# Reading a nanobody interface with a Trm112 family protein

The starting design is a 115-residue nanobody directed at a Trm112 family protein from *Nitrosopumilus*. All structures and binding outcomes here are computed, not measured, and may be mistaken.

Target: MNKTMIDILACPIDKSFPLELFEIEENNNIVSEGVLFCSKCSRFYPIIEEIPIMLPDELRDKKQEIEFLKNFRDKLPEKIITKANPWHL

Starting nanobody: QVQLVESGGGLVQAGGSLRLSCAASGFTIEDATGAWYRQAPGKEREWVAAISGTGRYTKYADSVKGRFTISRDNAKNTVYLQMNSLKPEDTAVYYCYVVGYGQYWGQGTQVTVSA

The two are predicted to dock like this:
Amino acid sequence: MNKTMIDILACPIDKSFPLELFEIEENNNIVSEGVLFCSKCSRFYPIIEEIPIMLPDELRDKKQEIEFLKNFRDKLPEKIITKANPWHL
Amino acid sequence: QVQLVESGGGLVQAGGSLRLSCAASGFTIEDATGAWYRQAPGKEREWVAAISGTGRYTKYADSVKGRFTISRDNAKNTVYLQMNSLKPEDTAVYYCYVVGYGQYWGQGTQVTVSA
């Protein structure tokens, strides 16, 4: 995901703007691993292999995203790791 | 005037192929994530494939791996879905979804695969 998209991306659930970006891995303004976070509904949206998973809950893969949270537990704040919607550790 | 227009749907026999196109107008797909979803009658919409903004990464649902290929052409402002070895269970309305300079859905194109 190009970083500049944080200036225009909104939460797919409640349309809140701006989303908060947490970068885990980045190269040349492309975020390859990270999180977009909505402060209104406390939903997180992982960025996995440059793809932001900005979807309704029913279209998301819980197993993959729990694995993502486990893999990056030390790189993300508690509001994401243990408290975020739609699931957390 | 911002829109996504899907094309390339239709009726095809099992084992056949179709190529879907999703042309964007009013915005650029450069650096945007492209995806395809589908919805069969009486079923929930399901994800089919996604392509990263750089085109470096592609992902597929297990049900279509090895049969479907997502691609993009930024010069034509278009995302594609090549569908090979089509099965009757692939019958659905196919929707384009783009996340970049906005979050846009297309209106859908019907794909019908006859036995």

Numbering runs sequentially along each chain, not by an antibody scheme. The nanobody's CDR1 meets target Asn2 and Ile51, while CDR2 gathers around the loop bearing target Glu49, Glu50 and Ile51. CDR3 reaches target Ile8, Ala10, Met54 and Leu55, and framework Tyr37 rests on target Leu55 and Leu59. Each variant is compared with the working design, the best so far.

## 1. Binder position 54

With valine in place of Thr54 in CDR2, the variant is predicted to bind worse. Threonine lies against target Ile30 and Glu50 and hydrogen-bonds to the glutamate. Valine has a similar shape but no hydroxyl, and the variant finds no reliable pose, suggesting that the hydrogen bond matters.

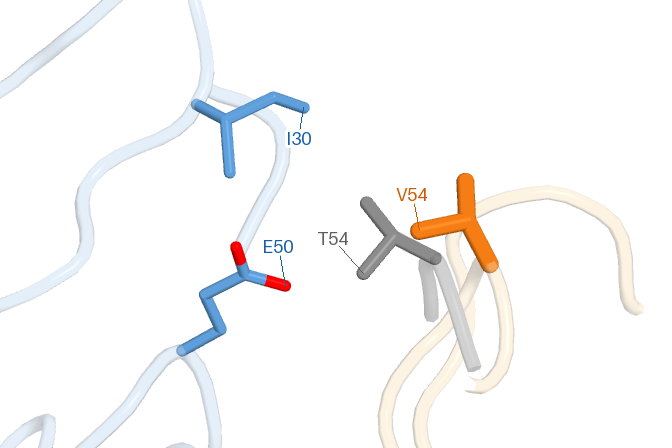
Valine in place of Thr54, overlaid on the earlier pose near target Ile30 and Glu50, with the old side chain gray, the new orange and target residues blue. These views use one predicted model apiece and draw its polar contacts as dashes; some don't hold up in repeat predictions, and the text doesn't count them.

## 2. Binder position 31

Leucine in place of Asp31 in CDR1 is computed to be unfavorable. Aspartate touches and hydrogen-bonds to target Asn2. Leucine's side chain cannot accept that bond, a plausible reason for the decline, and the variant's placement is uncertain.

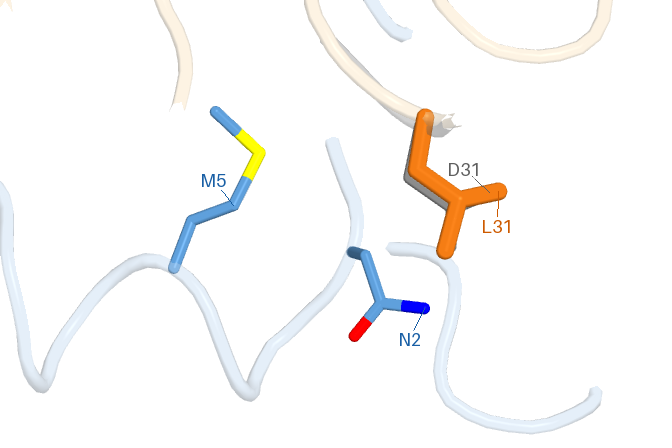
Leucine in place of Asp31, near target Asn2 and Met5.

## 3. Binder position 52

The variant with asparagine in place of Ser52 in CDR2 underperforms in silico. Serine hydrogen-bonds to target Glu50 and fits against both it and target Ile51. No dependable pose emerges with asparagine, which is also polar but may be too large here.

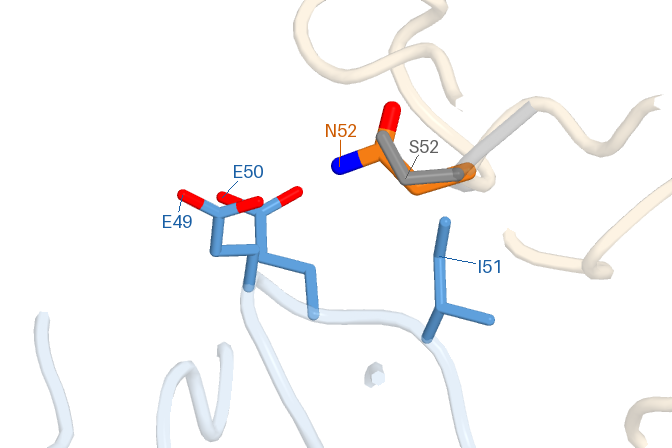
Asparagine in place of Ser52, overlaid on the earlier pose near target Glu49, Glu50 and Ile51.

## 4. Binder positions 50 and 51

Glutamine in place of Ala50 and leucine in place of Ile51, both in CDR2, give what is expected to be a much stronger binder. Alanine only grazes the target's Ile51, whereas the longer glutamine packs against it; binder position 51 stays marginal. In CDR3, Val99 gains target Pro52, and Tyr101 leaves target Ile8 to touch Met5 and hydrogen-bond to Thr4.

Glutamine may fill a gap, but the gain belongs to the pair. Both substitutions enter the working design.

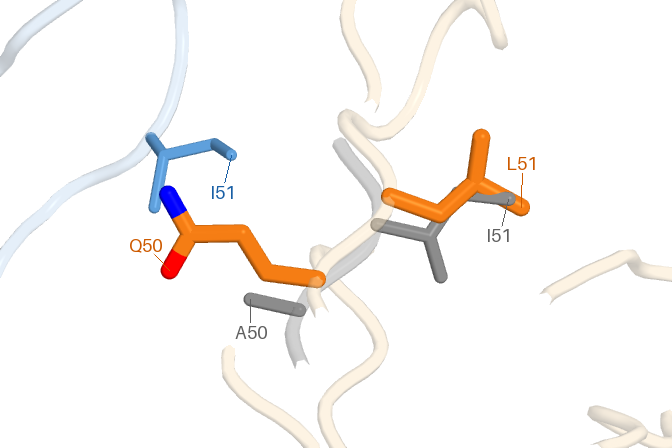
Glutamine and leucine in place of binder Ala50 and Ile51, near target Ile51.

## 5. Binder positions 102 and 103

Tyrosine in place of Gly102 and methionine in place of Gln103, in CDR3, are computed to be strongly unfavorable. Glycine brushes target Ile8 and Leu9, but tyrosine makes no lasting contact. Methionine trades glutamine's hydrogen bond to the target Ala10 backbone for packing on Pro12 and Met54.

Binder Tyr101 regains target Ile8, but the hydrogen bonds to target Asn2 and Thr4 disappear, as does the Pro52 contact. Losing glycine's flexibility may distort the loop, though neither substitution is tested alone.

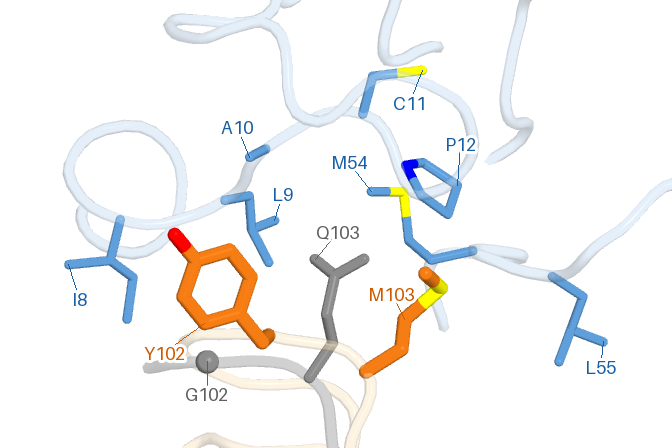
Tyrosine and methionine in place of Gly102 and Gln103, near target Leu9, Ala10, Pro12 and Met54.

## 6. Binder positions 31 and 33

With leucine in place of Asp31 and alanine in place of Thr33, both in CDR1, a weaker binder is expected. Leucine touches target Asn2 and Ile30 without aspartate's hydrogen bond, while alanine keeps threonine's contact with target Ile51. Binder Tyr101 picks up target Ile8 and a hydrogen bond to Asn2, and Gln103 reaches target Leu9. These additions evidently do not compensate.

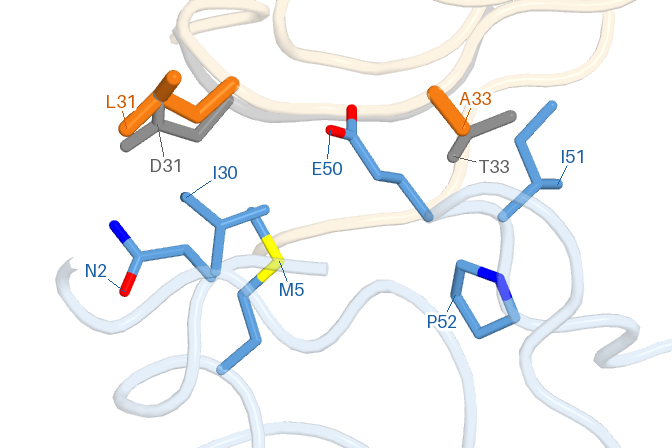
Leucine and alanine in place of Asp31 and Thr33, near target Asn2, Ile30 and Ile51.

## 7. Binder positions 31 and 50

Leucine in place of Asp31 and alanine in place of Gln50 are predicted to make binding far worse. The old side chains supply a hydrogen bond to target Asn2 and packing against target Ile51. Without them no convincing pose forms, and both losses may contribute.

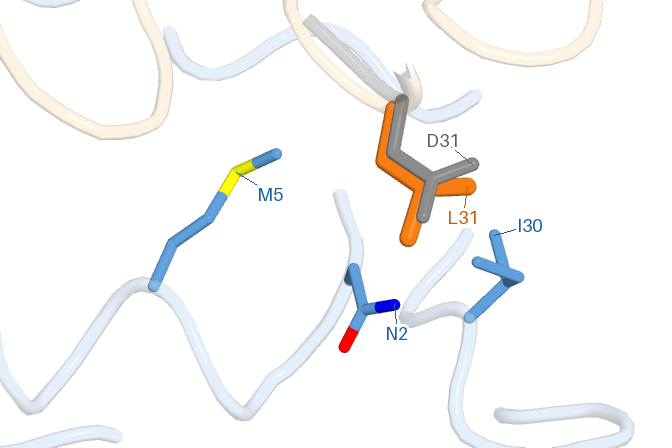
Leucine in place of Asp31, overlaid on the earlier pose near target Asn2, Met5 and Ile30.

## 8. Binder positions 56 and 101

A variant with threonine in place of Arg56 in CDR2 and asparagine in place of Tyr101 in CDR3 underperforms badly in silico. Arginine forms a salt bridge with target Glu50, while tyrosine touches target Met5 and hydrogen-bonds to Thr4. The variant has no settled pose. The lost charge, the lost ring or both could be responsible.

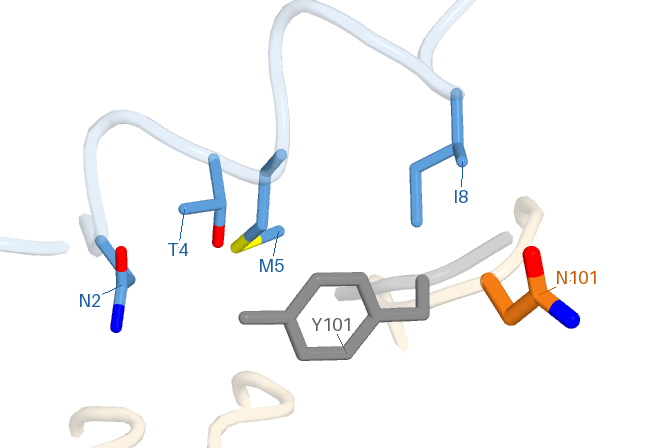
Asparagine in place of Tyr101, near target Asn2, Thr4, Met5 and Ile8.

## 9. Binder position 103

Leucine in place of Gln103 is computed to be favorable. The hydrogen bond to the target Ala10 backbone gives way to packing against Leu9, Pro12 and Met54, and binder Tyr101 regains target Ile8. Covering this nonpolar patch appears to be worth more than the bond. Methionine reaches part of the same patch in variant 5, so Tyr102 is the likelier, though unproven, culprit there. Leu103 joins the working design.

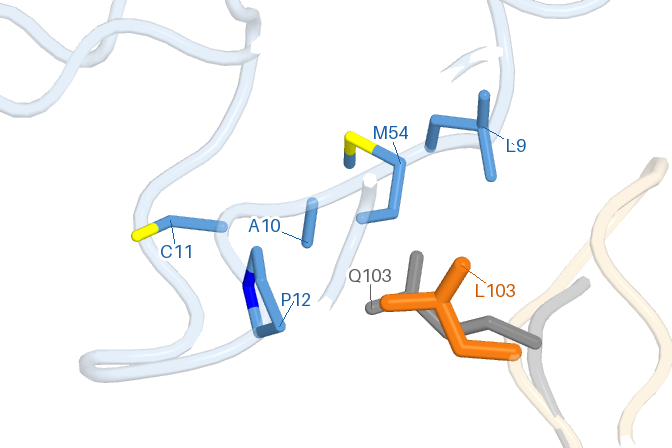
Leucine in place of Gln103, near target Leu9, Ala10, Pro12 and Met54.

## 10. Binder positions 33 and 50

Asparagine in place of Thr33 and alanine in place of Gln50 yield what is expected to be a much weaker binder. Both old residues lean on target Ile51. Asparagine shifts to target Pro52, alanine scarcely reaches Ile51, and binder Asp31 loses its packing against target Asn2. Uncovering the isoleucine is a plausible cause.

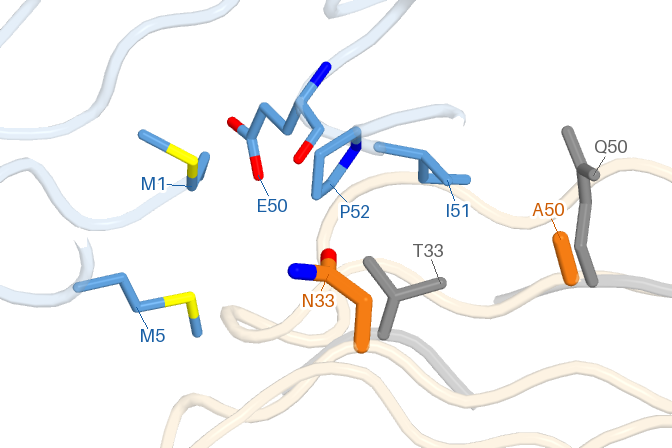
Asparagine and alanine in place of Thr33 and Gln50, near target Ile51 and Pro52.

## 11. Binder positions 30 and 101

With methionine in place of Glu30 in CDR1 and tryptophan in place of Tyr101, the variant outperforms the working design in silico. Position 30 only skims target Met5, before and after. Tyrosine contacts target Thr4, Met5 and Ile8, with a hydrogen bond to Thr4; tryptophan instead lies against Asn2 and Met5.

The broader ring may cover this surface better, although removing glutamate's charge could also help. Both substitutions are carried forward.

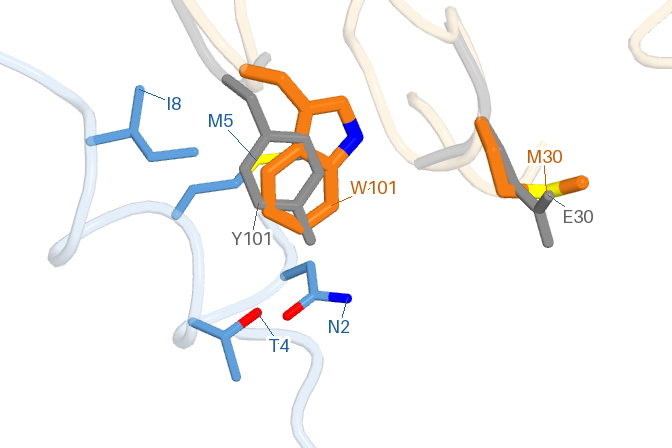
Methionine and tryptophan in place of Glu30 and Tyr101, near target Asn2, Thr4, Met5 and Ile8.

## 12. Binder positions 101 and 103

Isoleucine in place of Trp101 and proline in place of Leu103 are computed to be highly unfavorable. Tryptophan covers target Asn2 and Met5, and leucine covers target Leu9, Pro12 and Met54. The replacements are nonpolar too, yet the pose becomes unreliable. Isoleucine may offer too little surface, and proline may constrain the CDR3 backbone.

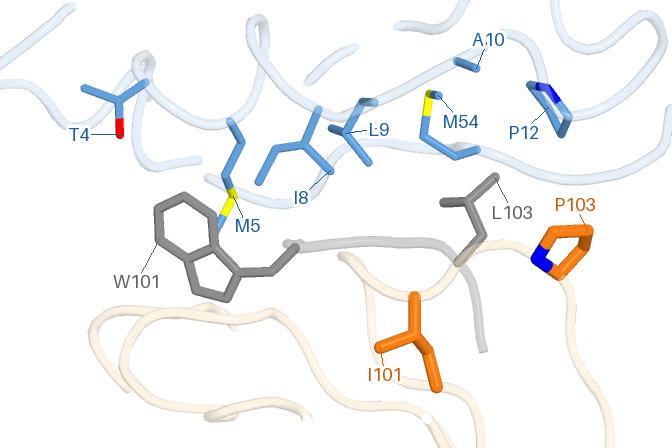
Isoleucine and proline in place of Trp101 and Leu103, overlaid on the earlier pose near target Met5, Leu9, Pro12 and Met54.

## 13. Binder positions 31 and 99

With proline in place of Asp31 and asparagine in place of Val99, the nanobody is predicted to bind much worse. Proline cannot reproduce aspartate's hydrogen bond to target Asn2, and asparagine puts a polar amide where valine meets target Met54. Either might explain why no clear pose remains.

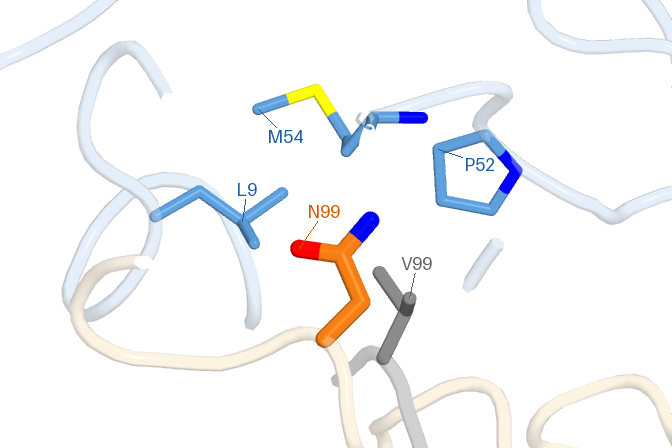
Asparagine in place of Val99, near target Leu9, Pro52 and Met54.

## 14. Binder positions 57 and 97

The variant with lysine in place of both Tyr57 in CDR2 and Tyr97 in CDR3 underperforms by a wide margin in silico. Tyr57 lies along target Glu49 and Glu50, while Tyr97 touches target Leu55 and hydrogen-bonds to the Met54 backbone. Lysine might seem suited to the glutamates, but the variant cannot be placed with confidence. Flexible, charged chains are probably poor replacements for these rings.

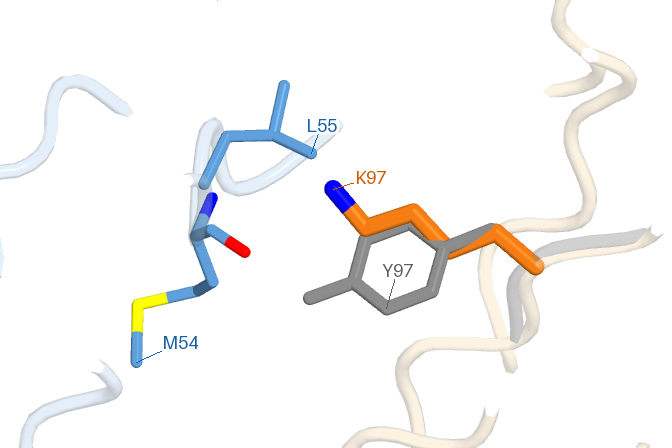
Lysine in place of Tyr97, overlaid on the earlier pose near target Met54 and Leu55.

## 15. Binder position 57

Leucine in place of Tyr57 is expected to make a far weaker binder. It still touches target Glu49 and Glu50, so the contacts alone do not explain the drop. Tyrosine's flat ring and polar tip may suit this acidic surface better.

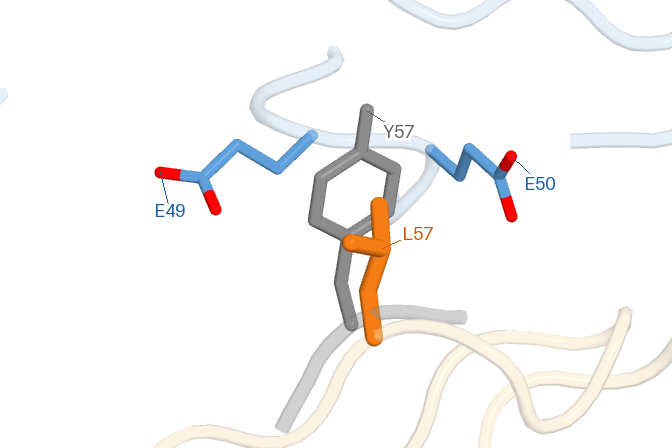
Leucine in place of Tyr57, near target Glu49 and Glu50.

## 16. Binder position 33

Aspartate in place of Thr33 is computed to be very unfavorable. Threonine rests on target Ile51, whereas the variant lacks a trustworthy pose. A negative charge beside that nonpolar residue, and near target Glu50, is probably costly.

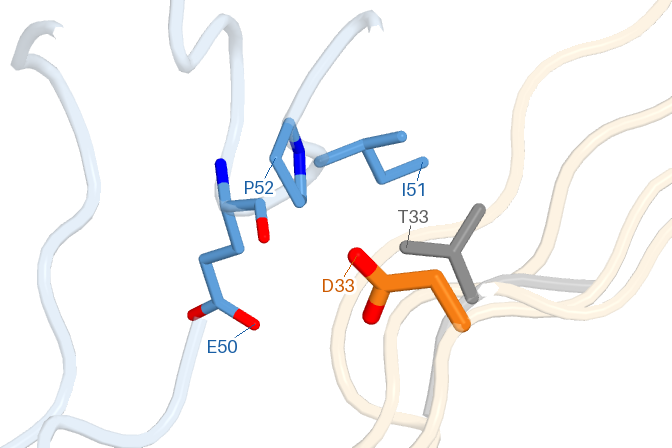
Aspartate in place of Thr33, near target Glu50, Ile51 and Pro52.

## The resulting design and what the target favors

The best design is variant 11, which carries Met30, Gln50, Leu51, Trp101 and Leu103. It is predicted to bind far better than the start, with a confidently modelled interface.

Final nanobody: QVQLVESGGGLVQAGGSLRLSCAASGFTIMDATGAWYRQAPGKEREWVAQLSGTGRYTKYADSVKGRFTISRDNAKNTVYLQMNSLKPEDTAVYYCYVVGWGLYWGQGTQVTVSA

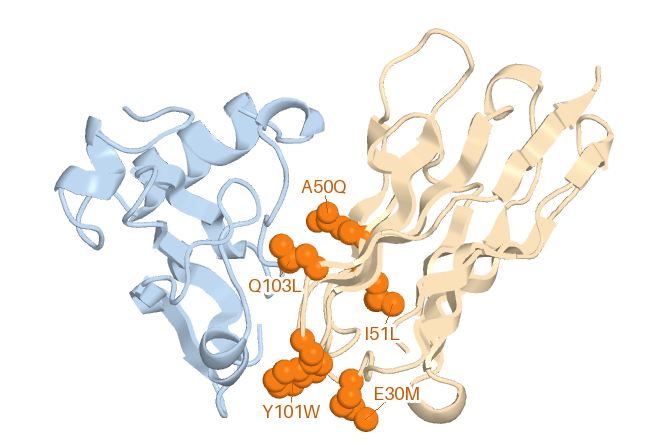
The final complex, with the target pale blue, the binder pale orange and side chains that differ from the start as orange spheres.

The predictions favor specific polar partners at two sites: binder Asp31 for target Asn2, and the small hydroxyl side chains of Ser52 and Thr54 for target Glu50, with Tyr57's ring alongside. Target Ile51 appears to want uncharged packing, supplied by binder Thr33 and Gln50.

Elsewhere they favor nonpolar coverage: binder Leu103 on target Leu9, Pro12 and Met54, Val99 on Met54, and a large aromatic residue at binder position 101 over target Met5. Binder Tyr97 bonds to the target Met54 backbone and joins framework Tyr37, Arg45 and Trp105 around target Leu55 and Leu59.

The predictions argue against removing the hydrogen-bonding groups at binder positions 31 and 54, enlarging Ser52, placing a negative charge at 33 or giving up the ring at 57. Bulk at 102, proline at 103, a polar residue at 99, lysine at 97 and smaller side chains at 50, 56 or 101 are also suspect, though that evidence comes only from paired substitutions.